Designing a minibinder against a Legionella metal-binding protein

The site on this Legionella metal-binding protein posed an awkward chemical problem: it mixed many acidic side chains with exposed hydrophobic ones. Covering a greasy patch is generally favorable, but stripping water from the carboxylates beside it is costly, and a binder has to balance the two.

Target sequence: MKICLKTLAKEANAQSFAIRLDHRLPPHVDGVCQLVCDIQVEERNDYYLLSLQARGDVRIICQRCLTAFPFLYENQTQIAICSQDEIAERLMEQYECIVLPGSQVDLTEILIDDLYLFTPEKHENLEDCDVETRSFIHEENEMHS

Starting minibinder, 65 residues: SPSERLRERMLGKIKKANPELYEKYIKPYKKKKEKLTYEEYKRILKENGEEELLKLVEKFKKALQ

Modelled complex:
């Protein structure tokens, strides 16, 4: 999903999108990932400030026991989008920076990056790896509700 | 490219966490538009005792495989 920074910067309020991520996902993320993303863009003198809040239920395949478990994903990302490296170097003390030609950003690619960085690859505790039955019971209860 | 975008995001996180290390060991290569390898980033971080940033670099390396 490509967004125009200049167009979004004209909006006074954050814009909310449902987005479906289905390619280039982390191997520990099961199947299709659906997120709700709140996007705000602010135009500055020589950069755009992109603010993202992404949330959704993510299925994690534990890389230790190979049992899937639900993870409530919540993430906030703020990125300065710059046209030149010199601008990014100045801003990197405050923000993560991306240097791009033009004003279009691929939101899907940013969200996929964040999934790699901010999702677990395993159950937090070894005790939870023996929860294959509990994971199936919980998953079954969700389907019947 | 996905790898260049991820590398830039990794560098931004390193600079935020340890600006002095970034200025001394990383920024000179970026100014020359040279690229350090992930093993070189890990060595710099290890030699400077940045264990949490090492974990971060490992996550970025995995994202590129």
């Amino acid at each position: 999903m490509k967004i125009c920074l200049k167009t979004l910067a004209k909006e006074a309020n954050a814009q909310s999108f449902a987005i479906r991520l289905d390619h280039r996902l982390p191997p520990h993320v099961d199947g299709v990932c659906q997120l709700v993303c709140d996007i705000q863009v602010e135009e500055r003198n020589d950069y755009y400030l992109l603010s993202l809040q992404a949330r959704g239920d993510v299925r994690i395949i534990c890389q230790r026991c190979l049992t899937a478990f639900p993870f409530l994903y919540e993430n906030q990302t703020q990125i300065a989008i710059c046209s030149q490296d010199e601008i990014a170097e100045r801003l990197m003390e405050q923000y993560e920076c991306i240097v791009l030609p033009g004003s279009q950003v691929d939101l899907t690619e940013i969200l996929i990056d964040d999934l790699y960085l901010f999702t677990p690859e395993k159950h937090e505790n070894l005790e939870d790896c023996d929860v294959e039955t509990r994971s199936f019971i919980h998953e079954e209860n969700e389907m019947h509700s | 490219s996905p790898s260049e975008r991820l590398r830039e995001r990794m560098l931004g996180k390193i600079k935020k966490a340890n600006p002095e290390l970034y200025e001394k060991y990383i920024k000179p290569y970026k100014k020359k538009k040279e690229k350090l390898t992930y093993e070189e980033y890990k060595r710099i971080l290890k030699e400077n005792g940045e264990e949490e940033l090492l974990k971060l670099v490992e996550k970025f390396k995995k994202a590129l495989q």

All structures and outcomes here were computed, and none was measured in a lab. The starting design had no reliable bound pose. Each new design was made from, and compared with, the best so far, called the parent.

1. The predicted effect on affinity of R5A with R9L was detrimental. These substitutions removed arginines from the binder's opening loop and first helix. Neither version docked convincingly, so contacts could not explain the drop or assign it to one substitution. The start remained the parent.

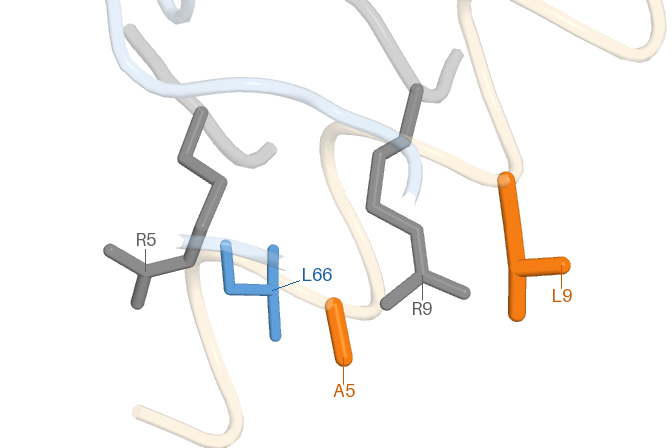
R5A and R9L near target L66, with the old binder laid onto the new pose; old side chains are gray, new ones orange and target residues blue. The close-ups each come from a single predicted structure, whose polar contacts are dashed; only those that persist from model to model count as bonds in the text.

2. When K16R was introduced, the model showed tighter binding. A credible pose emerged, with R16, in the first helix, hydrogen bonding to the backbone of target M92 and Y95 and resting against E93. Arginine offers more hydrogen bond donors than lysine, which may have helped it engage the carbonyls at the end of that target helix. This design became the parent.

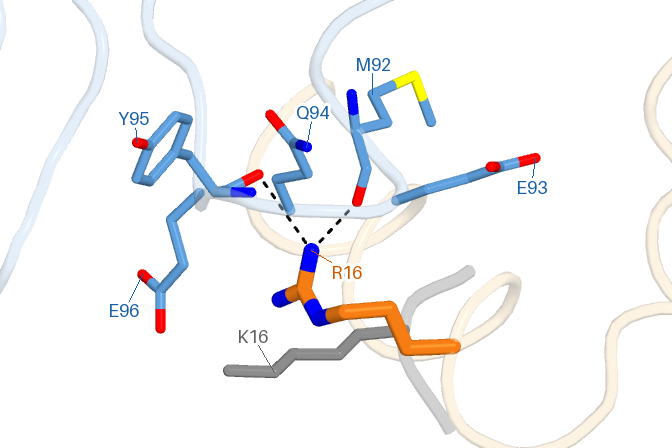
K16R beside target M92, E93, Q94, Y95 and E96.

3. With R16W, predicted affinity decreased sharply. The arginine's hydrogen bonds to the target backbone gave way to a model with no dependable pose. A bulky, uncharged indole was probably a poor match for this polar, acidic spot. The parent stood.

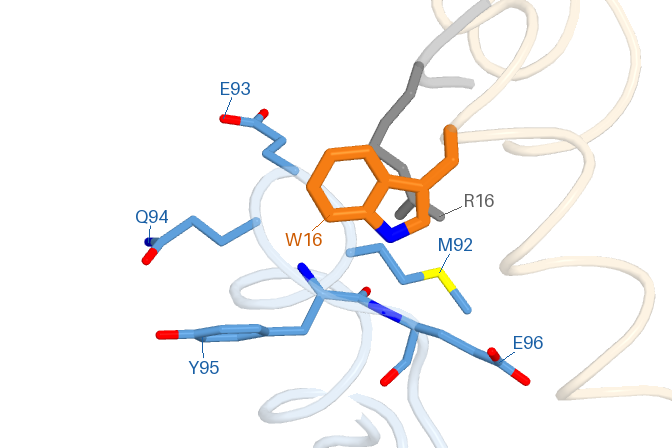
R16W with target residues M92 through E96.

4. Once R9E was made, modelled recognition of the target deteriorated greatly. Binder R9 had formed salt bridges with target E96 and D114, packed against E96 and I98, and shared a main-chain hydrogen bond with C97. Glutamate presumably met repulsion from those acids, and the pose became unreliable. It was discarded.

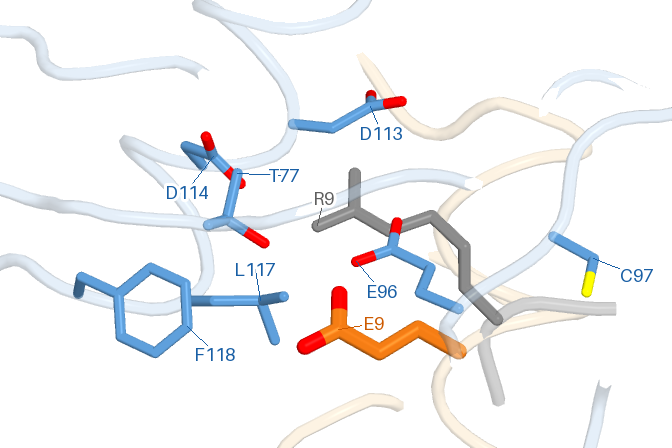
R9E among target T77, E96, C97, D113, D114, L117 and F118.

5. Carrying E8Y, the predicted complex appeared more stable than the parent's. In the first helix, E8 had touched target C97 and V99 but sat near the like-charged D85. Tyrosine kept that packing, extended it to D85, A88, E89 and M92, and hydrogen bonded to D85 and E89. Relieving repulsion while covering hydrophobic surface apparently outweighed the loss of the polar links from binder K15, Y22 and K27 to target E89. Y8 was carried forward.

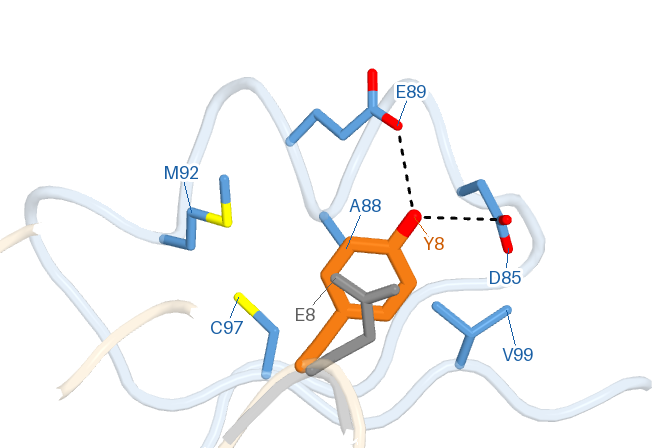
E8Y against target D85, A88, E89, M92, C97 and V99.

6. R16Q with A63Q seemed to leave computed affinity much lower. Q16 only grazed target M92 through Y95, losing the arginine's backbone hydrogen bonds. In the fourth helix, A63 had packed on target Y116 and hydrogen bonded through its backbone to R24, whereas Q63 held no lasting contact, and binder K62 also left Y116. Either substitution could have been responsible, and both were dropped.

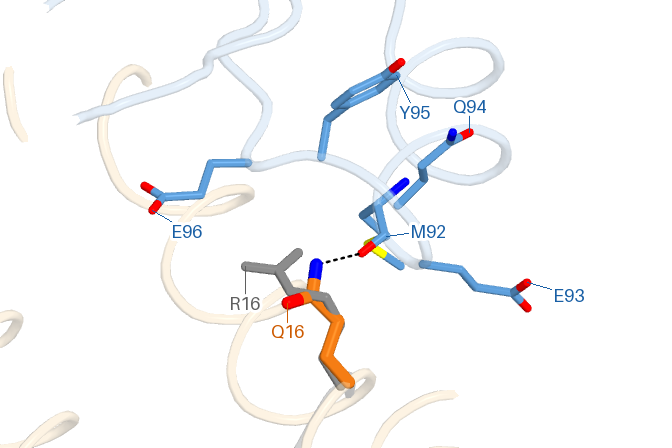
R16Q beside target residues M92 through E96.

7. The expected effect of R9K with K35S was strongly detrimental. K9 kept the salt bridge to target D114 and touched E96 and L117, but lost the E96 salt bridge, the C97 main-chain bond and the packing on I79 and I98. Binder loop position 35 had no stable contact either way. That suggested lysine could not span both acids as arginine had, although the substitutions were not separated. Neither was kept.

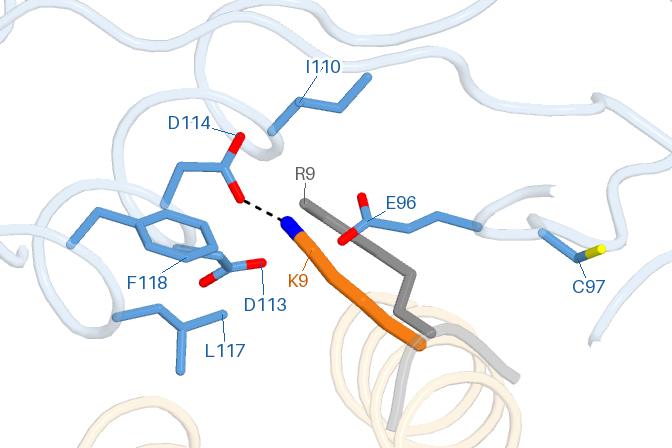
R9K among target E96, C97, I110, D113, D114, L117 and F118.

8. Introducing F60K gave far looser predicted binding. F60, in the binder's fourth helix, had lain against target L117, and with lysine there no trustworthy pose remained. A charged side chain probably could not replace that hydrophobic contact, and might also have disturbed the binder's fold. F60 stayed.

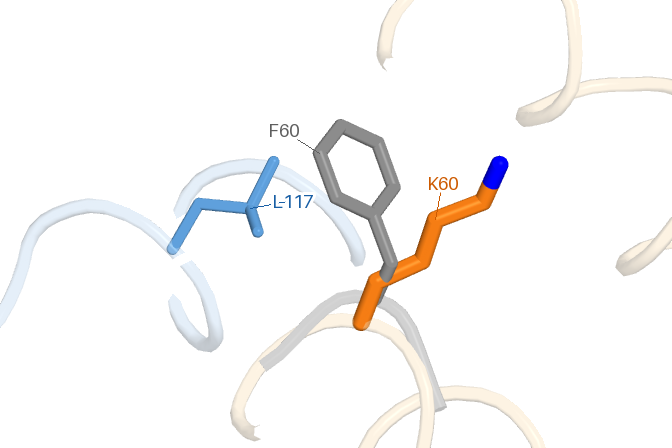
F60K near target L117.

9. In the case of M10I, modelled affinity stayed put. M10, in the first helix, had no persistent target contact, and isoleucine merely brushed target L117. Small gains and losses elsewhere apparently cancelled, so the parent was retained.

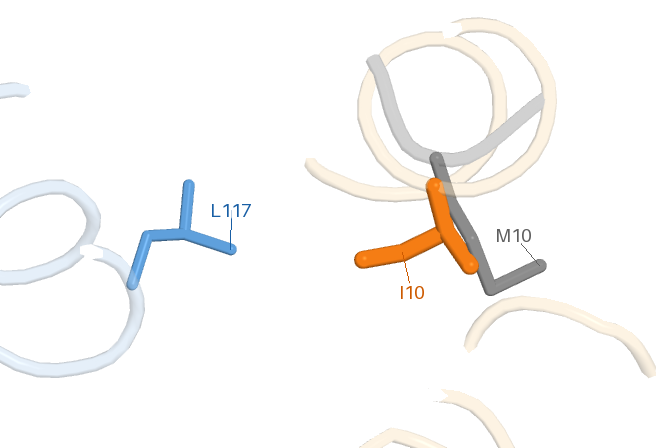
M10I near target L117.

10. When R5E was made, predicted recognition deteriorated severely. Binder R5 had formed a salt bridge with target D113, despite lying near the positive R24. E5 instead touched target I98 and L100, and binder Y8 lost its hold on E89. The attraction to D113 seemed to matter more than the repulsion from R24, and arginine was kept.

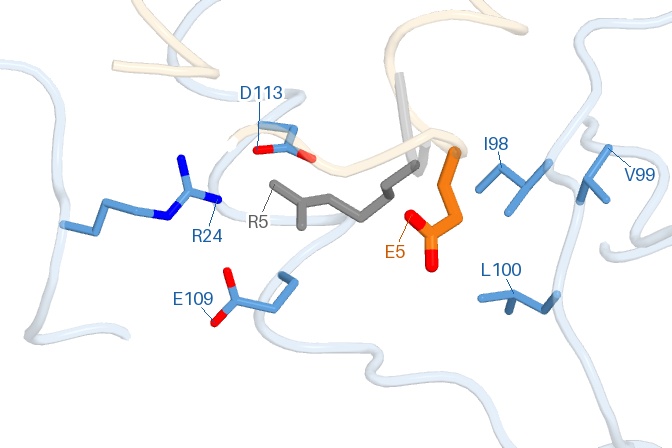
R5E among target R24, I98, V99, L100, E109 and D113.

11. With R9F, the modelled complex appeared much less stable than the parent's. Phenylalanine packed on target E96 and L117, but the salt bridges to E96 and D114 and the main-chain bond to C97 disappeared. New hydrophobic contact apparently could not pay for leaving those acids unpaired. The parent was unchanged.

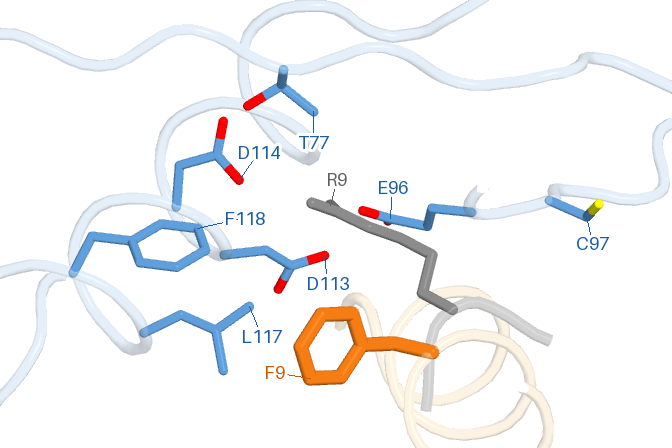
R9F among target T77, E96, C97, D113, D114, L117 and F118.

12. K30V appeared to leave predicted affinity higher. K30, in the binder's second helix, had both packed on target E89 and formed a salt bridge with it, while valine kept only the packing. The contacts did not explain why giving up a salt bridge helped. This design became the parent.

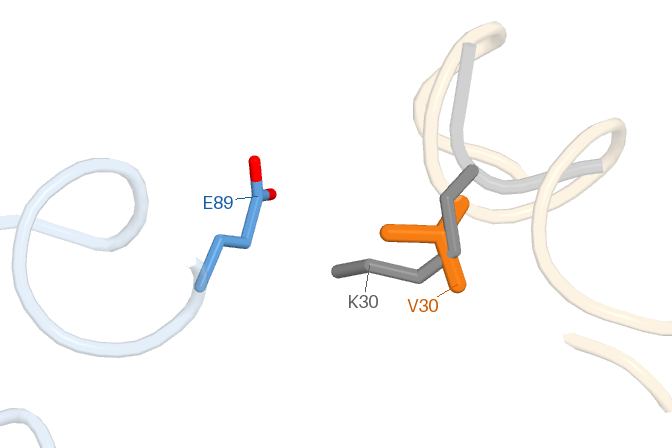
K30V beside target E89.

13. From M10I on this new parent, essentially no effect on affinity was expected. Neither side chain held on to the target. Binder R5 gained a salt bridge to target E109, while K59 and K62 lost contacts with target L117, Y116 and E121. Methionine was retained.

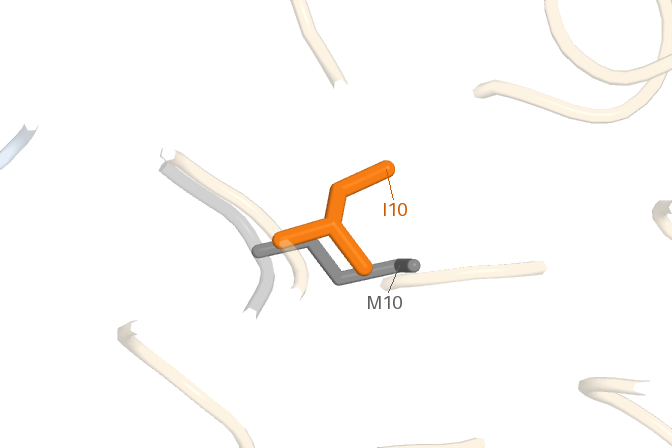
M10I, with no target residue close enough to be drawn.

14. Introducing L11M left predicted binding steady. In the first helix, leucine had just reached target M92, and methionine packed against it properly. Binder R7 also gained a salt bridge to target D85, but these additions brought no clear benefit and the substitution was not adopted.

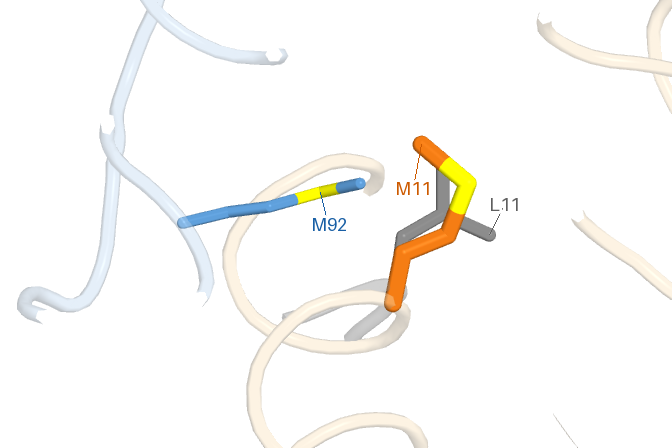
L11M beside target M92.

15. With A63V, computed affinity decreased. Valine kept the packing on target Y116 and added D113, but lost alanine's backbone hydrogen bond to R24. Its branched side chain may have been too bulky for the binder's main chain to sit as close. The parent stood.

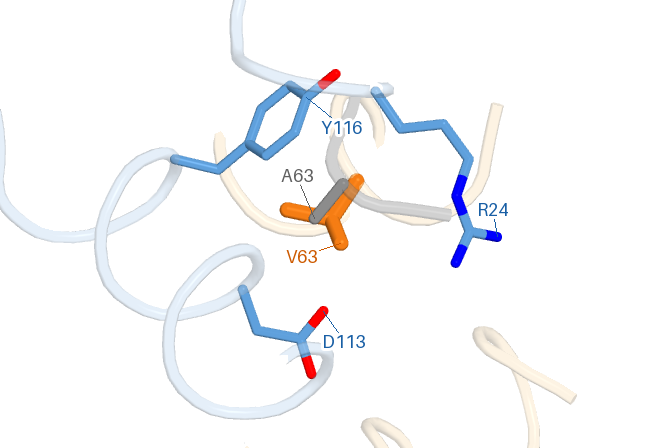
A63V among target R24, D113 and Y116.

16. Once A63S and L64E were made, predicted recognition improved. Serine preserved the backbone bond to target R24 and the packing on Y116, and added a hydrogen bond to D113. Binder position 64 had no lasting target contact before or after. A small hydroxyl side chain plausibly suited this spot, but L64E might have contributed indirectly, so the credit belonged to the pair. Both were carried forward.

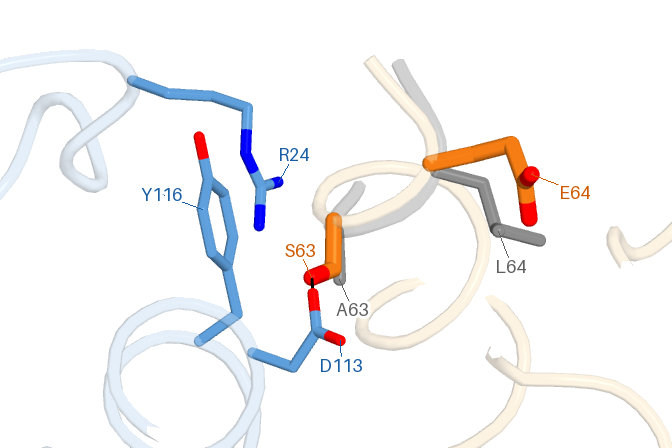
A63S and L64E near target R24, D113 and Y116.

17. Carrying R16K, the predicted complex appeared about as stable as the parent's. Lysine lost the hydrogen bond to the backbone of target M92 and only skimmed E93. Arginine had helped establish the pose in design 2, but with the later substitutions in place, a positive charge may have sufficed. The parent kept R16.

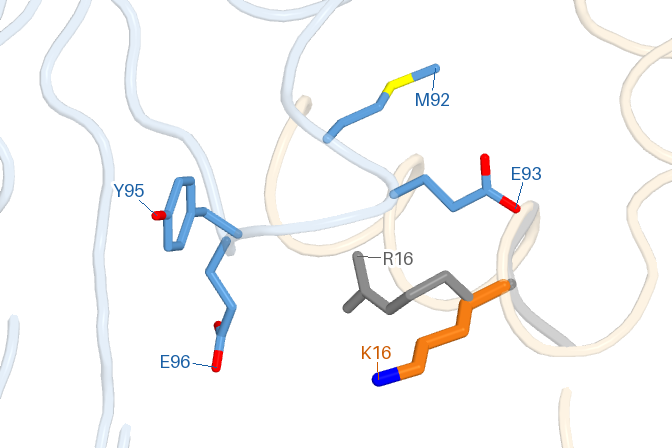
R16K beside target M92, E93, Y95 and E96.

18. R9F on this parent seemed to leave modelled affinity far lower. As in design 11, the ring touched target E96 and L117 while both salt bridges and the C97 bond vanished. Binder S63 also lost its backbone bond to target R24. The improvements elsewhere had not made R9 dispensable, and the substitution was rejected.

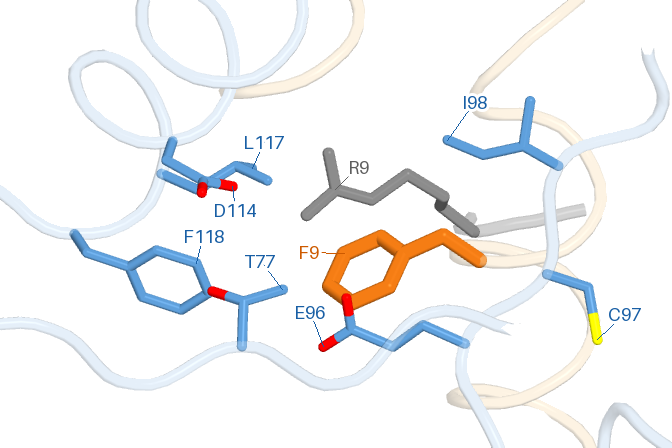
R9F among target T77, E96, C97, I98, D114, L117 and F118.

Design 16 was the best overall, carrying E8Y, K16R, K30V, A63S and L64E. It had a confidently modelled interface and was predicted to bind far better than the start.

Final sequence: SPSERLRYRMLGKIKRANPELYEKYIKPYVKKKEKLTYEEYKRILKENGEEELLKLVEKFKKSEQ

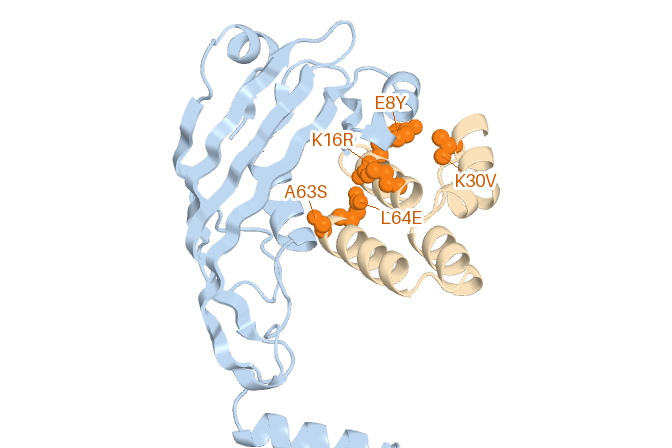
The final complex, with the target in pale blue, the binder in pale orange and side chains that differ from the start as orange spheres.

The predictions favored a binder that met this target's acids with positive charge and covered the hydrophobic patches between them. In and just before the first helix, that meant arginine at 9 to bridge target E96 and D114, arginine at 5 for D113, and tyrosine at 8 to cover A88, M92, C97 and V99 while hydrogen bonding to D85. Position 16, near target M92 and E93, did best with arginine, though lysine served in the mature interface. In the fourth helix, the models favored phenylalanine at 60 against target L117 and a small residue at 63 beside R24, D113 and Y116, with serine doing best when accompanied by E64. Valine beat lysine at 30 for unclear reasons, and conservative changes at 10 and 11 made little difference.

The models disfavored glutamate at 5, 8 or 9, aromatic rings at 9 or 16, lysine at 60 and extra bulk at 63. Every design that replaced R9 fared worse, making it the position they argued most consistently for keeping.